Biochemist: The target is DhaM, the phosphoryl donor subunit of dihydroxyacetone kinase, from Macrococcus armenti: MEILIVSHSEDVAKGTKVLLEQMAKDVVVKTTGGINGEIGTSIDDIIEMFDSVEGEAICFYDIGSSKMNIEMALEMNDYSNIHIAHYPVLEGAFLASVESILGKNTDEIFESLAQNFKEKIK
The starting nanobody, which serves as the first template: QVKLEESGGGLVQAGGSLRLSCAASGRWDAIFNMGWFRQTPGKERELVAAIEVATGRAHYADSVKGRFTISRDNAKSTVYLQMNSLKPEDTAVYYCAAQTEEYDGFYWGPGTQVTVSS

Folding the sequences together gives this model.
């Protein structure tokens, strides 16, 4: 199981990764964010990250325009192994990271996310 | 809301070219991304090209890179797909699609048939 973080801020994405790795030893976290040091997201960078995933992944994002770029990237190739989570990026990714290390599958992790958090406003 | 209307489909010989147009009516300023999907019988829709409306940045599936070009004209609220070096395997119904924050999912056009004869 891999945890993916997409943020308009490179620093937010990388900082989230550091926190997840401290809390859930051996979790695989991949991040993308920023465009040439500026705020934004890139569909190409998201696709590159998705192409690197081995097995199943859960993708978290910070704000709505990141969501739209993720959704478009999911349509470029067959990424049926990548699941978008519409939950708070930091707290949600912590829960998913811990449960991933405990060996829970995507369905079980999404059930836990739904029990613990409200979905983001669409 | 957003309504999409495709045009430019038809029959063309292999190696030929077509230009598809997708006119958007309604809130052009609310559209974040637009794309062209295609569907062949017995298969799911696949995205072939996408464009970020604000920047004009384009993205392509590997199967069409170097042959297809997506572009937009903000003044006309229109997205184009220039299809060159067409192959029989490009035969499909082509759908224009748009994303906005107001709607969870895609707005779709009715589709236009492209048929490439060998």
């Amino acid at each position: 199981m891999e945890i993916l973080i997409v943020s308009h801020s490179e620093d937010v994405a990388k900082g989230t990764k550091v926190l997840l790795e401290q809390m859930a030893k051996d979790v695989v976290v991949k991040t993308t964010g920023g465009i040439n040091g500026e705020i934004g997201t890139s569909i190409d960078d998201i696709i590159e990250m998705f192409d690197s995933v081995e097995g199943e992944a859960i993708c978290f994002y910070d704000i709505g325009s990141s969501k739209m770029n993720i959704e478009m990237a999911l349509e470029m190739n067959d990424y049926s192994n990548i699941h978008i989570a519409h939950y708070p990026v930091l707290e949600g990714a912590f829960l998913a990271s811990v449960e991933s290390i405990l060996g829970k599958n995507t369905d079980e992790i999404f059930e836990s996310l739904a029990q613990n958090f409200k979905e983001k406003i669409k | 809301q957003v309504k999409l209307e495709e045009s430019g489909g038809g029959l063309v010989q292999a190696g030929g070219s077509l230009r598809l147009s997708c006119a958007a009516s309604g809130r052009w300023d609310a559209i974040f991304n637009m794309g062209w999907f295609r569907q062949t019988p017995g298969k799911e829709r696949e995205l072939v090209a996408a464009i970020e409306v604000a920047t004009g940045r384009a993205h392509y599936a590997d199967s069409v890179k170097g042959r297809f070009t997506i572009s937009r004209d903000n003044a006309k609220s229109t997205v184009y797909l220039q299809m060159n070096s067409l192959k029989p395997e490009d035969t499909a119904v082509y759908y224009c699609a748009a994303q906005t924050e107001e709607y969870d999912g895609f707005y779709w056009g009715p589709g236009t048939q492209v048929t490439v004869s060998s």
Structures and binding effects alike are computed, read from how a structure prediction model scored each interface, and nothing here is measured. Both chains are numbered sequentially. Could Asn33→Arg, in CDR1, give the binder a tighter hold on the target?

Structural biologist: No, a much looser hold is predicted. In the template, the binder's Asn33 hydrogen-bonds to target Asn69 and lies against target Met72. With Arg33 the model finds no placement it trusts. Arginine is probably too large and too charged for a spot that suits a compact amide. The template stays as it was.

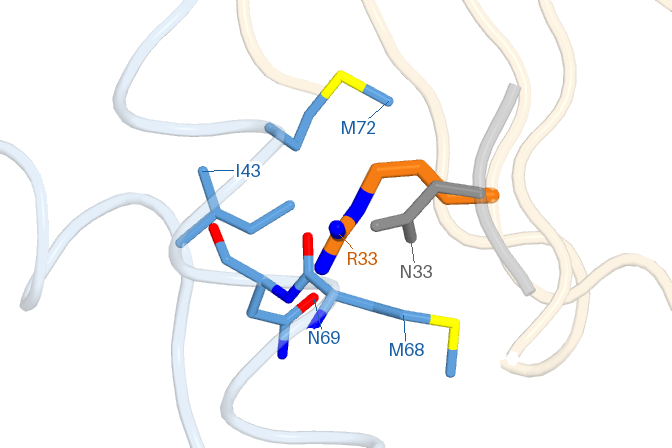
Asn33→Arg laid onto the earlier design's pose, with the old side chain gray, the new one orange and target residues Ile43, Met68, Asn69 and Met72 blue. Dashes in these pictures mark polar contacts in a single prediction; the text follows the consensus of the predictions, so the two can differ.

Biochemist: Next is CDR3. Does Glu101→Ser make the binder stick better?

Structural biologist: No, the prediction is much worse binding. Glu101 rests against target Met68, and the Ser101 variant has no reliable pose. Serine is shorter and uncharged, so it probably gives up both reach and negative charge. The template is unchanged.

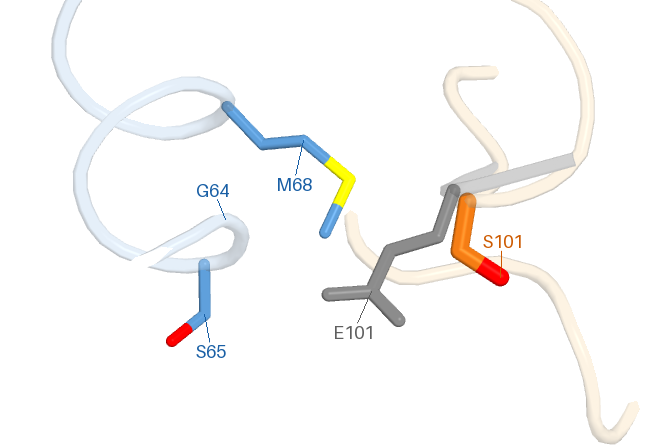
Glu101→Ser laid onto the earlier design's pose, near target residues Gly64, Ser65 and Met68.

Biochemist: At the same position, does Glu101→Tyr raise, lower or preserve binding?

Structural biologist: It lowers it, by a large predicted margin. Tyrosine has plenty of surface to offer target Met68, yet the model can't place this variant dependably either. Size alone therefore doesn't rescue the position. Tyrosine shares with serine the loss of glutamate's charge, which may be what matters, though no charged partner shows up in the contacts. The template stands.

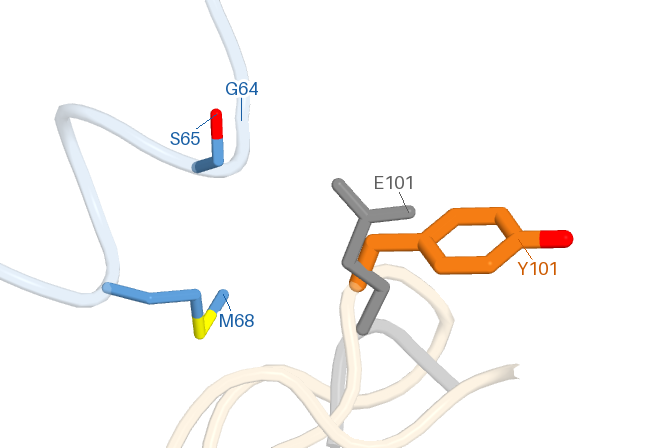
Glu101→Tyr in CDR3, with target residues Gly64, Ser65 and Met68.

Biochemist: What's the likely effect of Phe106→Leu, also in CDR3?

Structural biologist: Likely a loss in binding, plain rather than drastic in the prediction. Phe106 packs against target Met72 and Glu75, and with Leu106 the pose is no longer dependable. Leucine is still greasy but smaller and not aromatic, so it probably covers less of that surface. The template keeps Phe106.

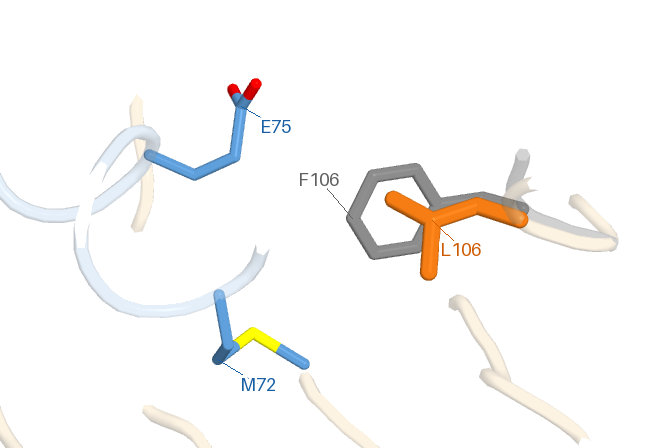
Phe106→Leu laid onto the earlier design's pose, with target residues Met72 and Glu75.

Biochemist: True or false: relative to the template, Phe32→Ser in CDR1 would favor binding.

Structural biologist: False; it is predicted to disfavor binding strongly. Phe32 covers target Ser65, Met68 and Asn69. Ser32 leaves the model without a convincing pose, probably because so small a side chain can't replace that coverage. Phe32 remains.

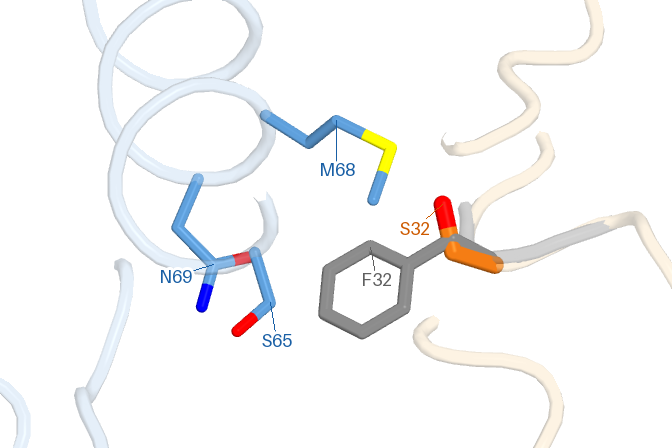
Phe32→Ser laid onto the earlier design's pose, with target residues Ser65, Met68 and Asn69.

Biochemist: Could Phe32→Gln give a tighter hold?

Structural biologist: Yes, a tighter hold is predicted, and the gain is a plain one. Gln32 still touches target Ser65 and Met68, and it adds hydrogen bonds to the backbone of Ser65 and to Asn69. Nearby, the binder's Asn33 loses its contact with Met72. The likely reason is that glutamine is polar enough to bond with this patch and, unlike serine, long enough to keep covering it. Gln32 enters the template.

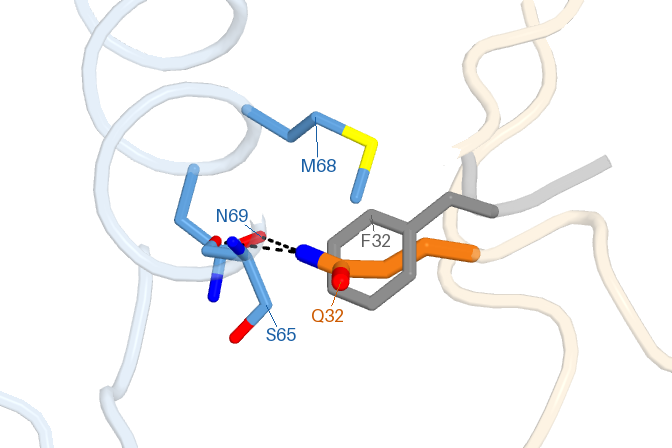
Phe32→Gln in CDR1, with target residues Ser65, Met68 and Asn69.

Biochemist: With Gln32 in place, does Ala50→Pro in CDR2 improve binding?

Structural biologist: Yes, and the predicted improvement is large. Ala50 touches only target Met72, whereas Pro50 reaches Ile43, Met72 and Met76. Around it, the binder's Arg57 gains contact with Ile35, and His59 trades Ile43 for Asp44 and Ile47. Gln99 gives up a hydrogen bond to Glu71. Proline probably helps by offering more nonpolar surface to a nonpolar patch. Pro50 joins Gln32 in the template.

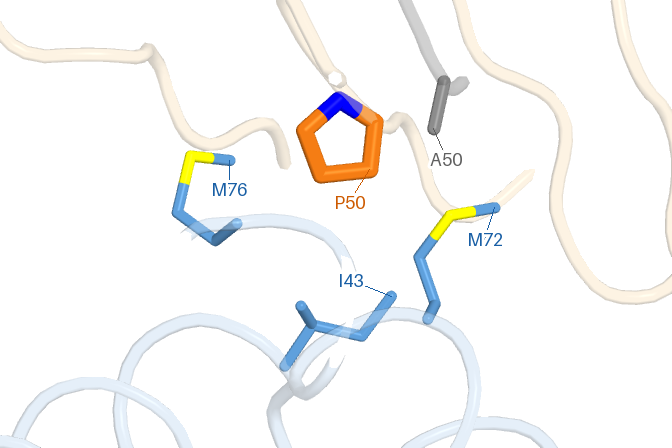
Ala50→Pro in CDR2, with target residues Ile43, Met72 and Met76.

Biochemist: If more surface helps there, does Pro50→Tyr raise, lower or preserve binding?

Structural biologist: It lowers it, severely in the prediction. The contacts with Ile43, Met72 and Met76 can no longer be relied on, because the model has no firm pose for Tyr50. The ring is probably too bulky for the space that proline fills. Pro50 stays.

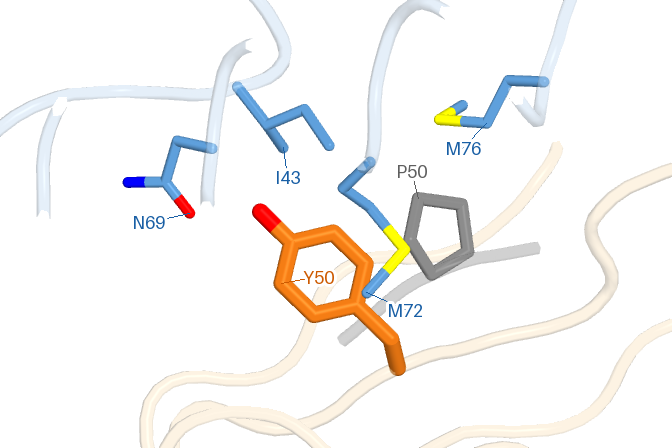
Pro50→Tyr in CDR2, with target residues Ile43, Asn69, Met72 and Met76.

Biochemist: What's the likely effect of Thr100→Ile in CDR3?

Structural biologist: Likely a large loss in binding, by the model's estimate. The contacts don't explain it: Thr100 only grazes target Met68, and Ile100 does the same. The swap does trade a polar side chain for a greasy one, but nothing at the interface shows why that should cost so much. The template keeps Thr100.

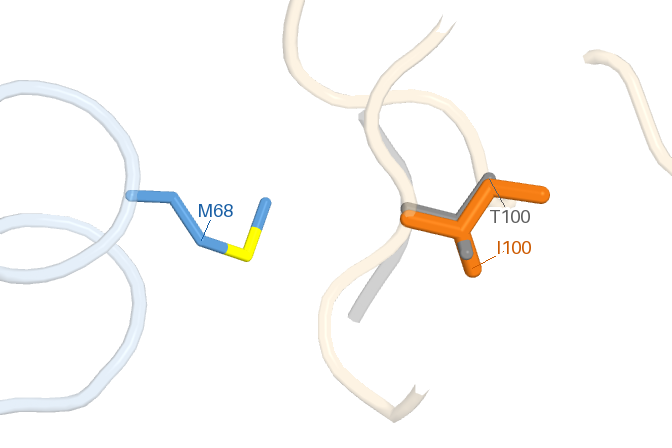
Thr100→Ile in CDR3, with target residue Met68.

Biochemist: True or false: Glu52→Gln, in CDR2, would favor binding.

Structural biologist: False; the model expects much weaker binding. Glu52 hydrogen-bonds to the backbone of target Ile43, while Gln52 bonds to the backbone of Thr41 instead. The binder's Arg57 gains a hydrogen bond to Ser42 but leaves Ile35, and Gln99 gains one to Glu71. Meanwhile Gln32 loses its hydrogen bonds to Ser65 and Asn69. So removing one negative charge, at nearly the same size, goes with a rearranged interface, and the new bonds don't seem to make up for the old. Glu52 is retained.

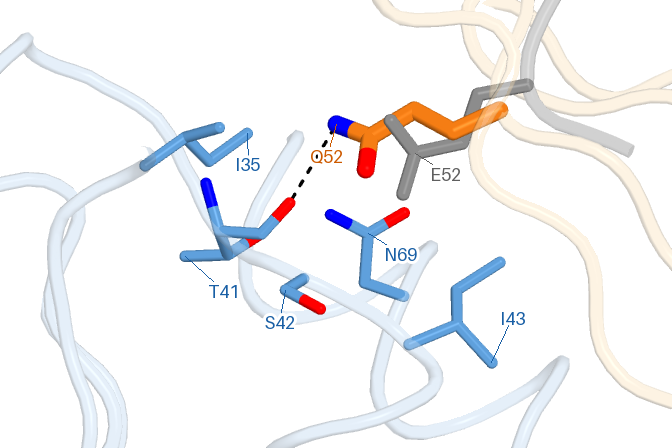
Glu52→Gln in CDR2, with target residues Ile35, Thr41, Ser42, Ile43 and Asn69.

Biochemist: Could Arg57→Val, further along CDR2, tighten the hold?

Structural biologist: No, a looser hold is predicted, a plain loss rather than a severe one. Arg57 lies along target Ile35, and Val57 keeps no lasting contact with the target. Valine is nonpolar, which should suit isoleucine, but it is probably too short to get there. Arg57 stays.

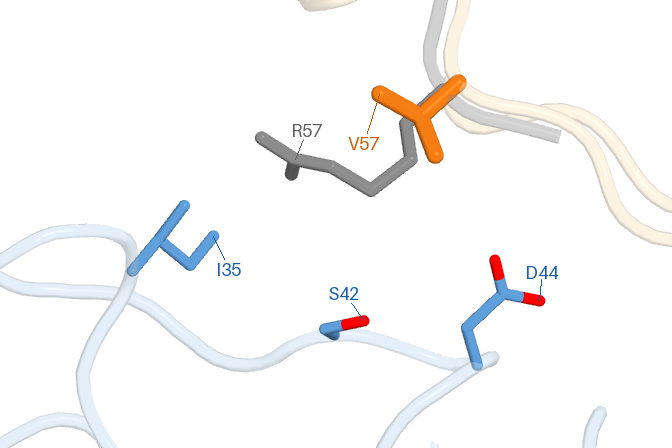
Arg57→Val in CDR2, with target residues Ile35, Ser42 and Asp44.

Biochemist: Back at position 50, does Pro50→Ile make the binder stick better?

Structural biologist: No, binding is predicted to be much worse. Isoleucine is nonpolar and mid-sized, yet the model loses confidence in how the binder sits against Ile43, Met72 and Met76. Greasiness is evidently not enough here; proline's rigid, compact ring may be part of what works. The template is unchanged.

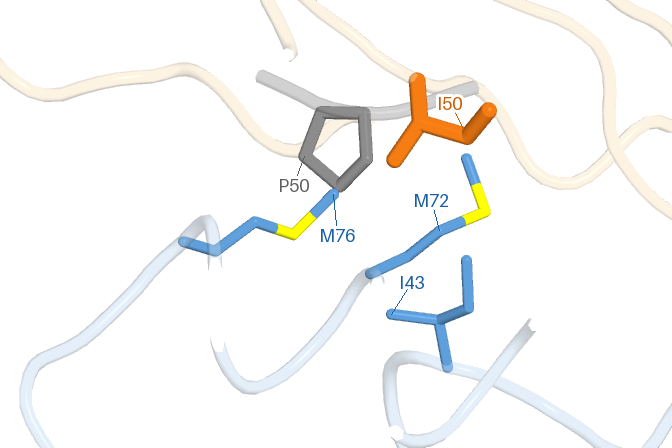
Pro50→Ile in CDR2, with target residues Ile43, Met72 and Met76.

Biochemist: Does Asp104→Lys, in CDR3, raise, lower or preserve binding?

Structural biologist: It lowers it, with a large predicted drop. Asp104 forms a salt bridge with target Lys67, although it also sits near the like-charged Glu71. Lys104 might have eased that second clash, but it would set positive against positive at Lys67, the likelier cause of the lost pose. Asp104 remains.

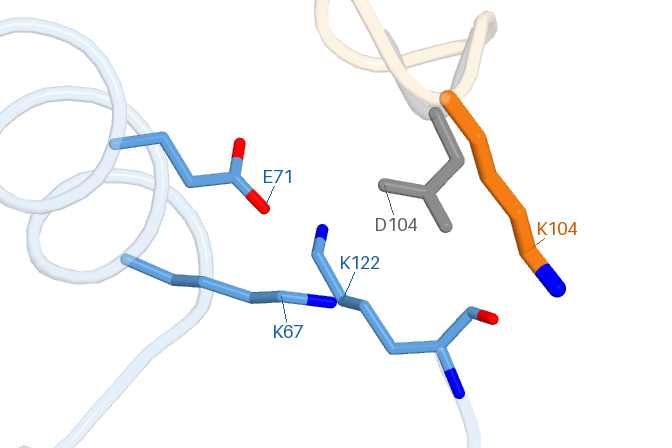
Asp104→Lys laid onto the earlier design's pose, with target residues Lys67, Glu71 and Lys122.

Biochemist: What's the likely effect of Glu101→Lys?

Structural biologist: Likely a heavy loss in binding, again as modelled. Lysine is long enough to reach target Met68, but the pose is not dependable. Serine, tyrosine and lysine differ widely in size, and what they share is the absence of glutamate's negative charge. That fits a need for the charge without proving it. Glu101 stays.

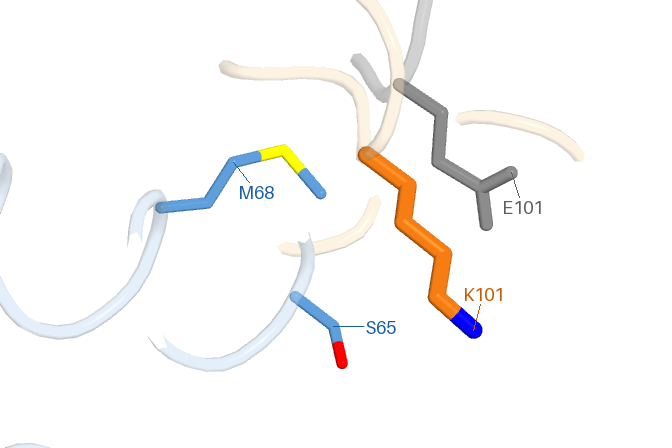
Glu101→Lys laid onto the earlier design's pose, with target residues Ser65 and Met68.

Biochemist: True or false: Phe106→Leu, now tried beside Gln32 and Pro50, would favor binding.

Structural biologist: False; it is predicted to disfavor binding, and by more than it did on the starting design. Phe106 still packs on target Met72 and Glu75, and Leu106 again leaves no trustworthy pose. The smaller, non-aromatic side chain is again the probable reason. The template keeps Phe106.

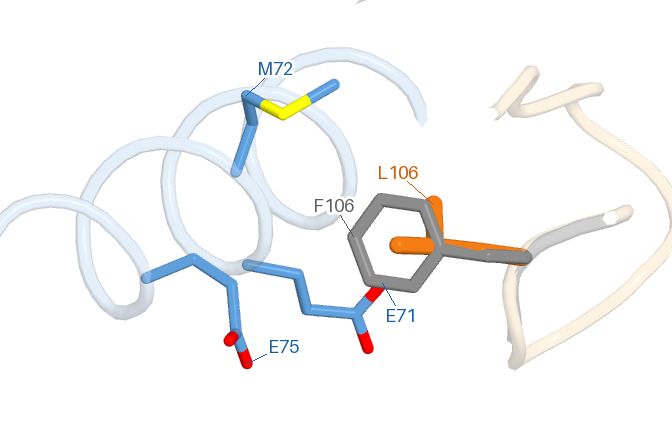
Phe106→Leu laid onto the earlier design's pose, with target residues Glu71, Met72 and Glu75.

Biochemist: Could Ala58→Thr, in CDR2, give a tighter hold?

Structural biologist: Yes, a plainly tighter hold is predicted. The contacts don't account for it: Ala58 has no steady contact with the target, Thr58 only skims Asp44, and the neighboring His59 even loses some packing on Asp44. Thr58 is carried forward.

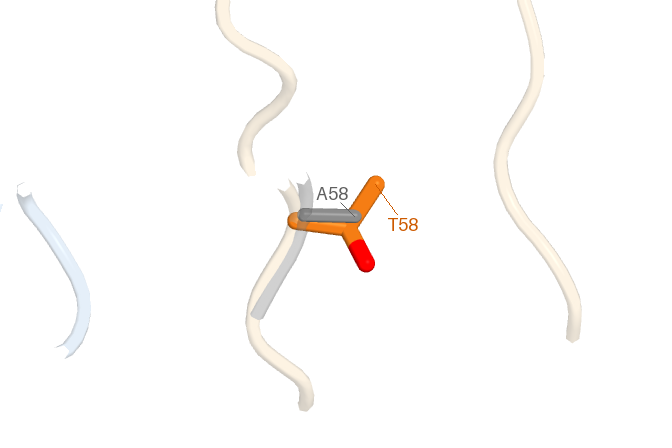
Ala58→Thr in CDR2, where no target residue is close enough to be drawn.

Biochemist: Which design comes out on top overall?

Structural biologist: The one carrying Gln32, Pro50 and Thr58, which is predicted to bind far better than the start, with a confident modelled interface. Its sequence: QVKLEESGGGLVQAGGSLRLSCAASGRWDAIQNMGWFRQTPGKERELVAPIEVATGRTHYADSVKGRFTISRDNAKSTVYLQMNSLKPEDTAVYYCAAQTEEYDGFYWGPGTQVTVSS

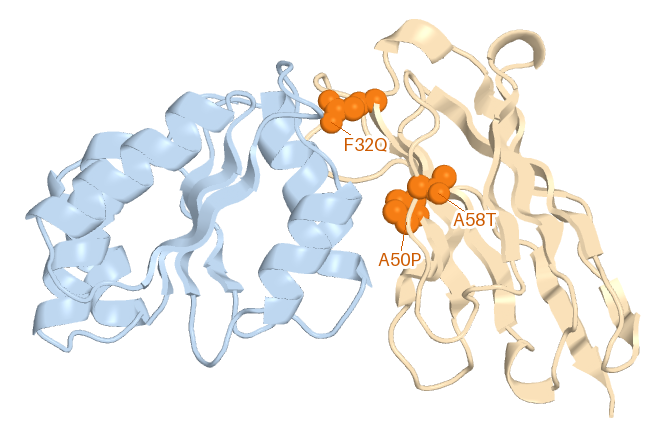
The whole final complex, with the target pale blue, the binder pale orange and the side chains that differ from the start shown as orange spheres.

Biochemist: So what does this target want from a binder?

Structural biologist: The predictions favor a nonpolar center with polar and charged contacts around it. At the center, Pro50 and Phe106 meet target Met72, helped by framework residues Phe37 and Leu47, which were never varied. Position 50 favors compact proline over alanine, tyrosine or isoleucine, and position 106 favors a full aromatic ring over leucine.

In CDR1, position 32 wants a polar side chain with reach: glutamine beats phenylalanine, and serine fails. Position 33 favors asparagine, bonded to target Asn69, over bulky, charged arginine.

Charge matters too. The predictions favor keeping Asp104 opposite target Lys67, Glu52 at the backbone of Ile43, and Arg57 extended toward Ile35 and Thr41. Glu101 is best left alone, probably for its negative charge. Thr100 and Thr58 are also favored, for reasons the contacts don't reveal. His59 and Gln99 make hydrogen bonds, to Asp44 and to the backbone of Met68, but neither was tested.

What to avoid is a reversed charge at 104, extra bulk at 33 or 50, and trimming the side chains at 57 or 106.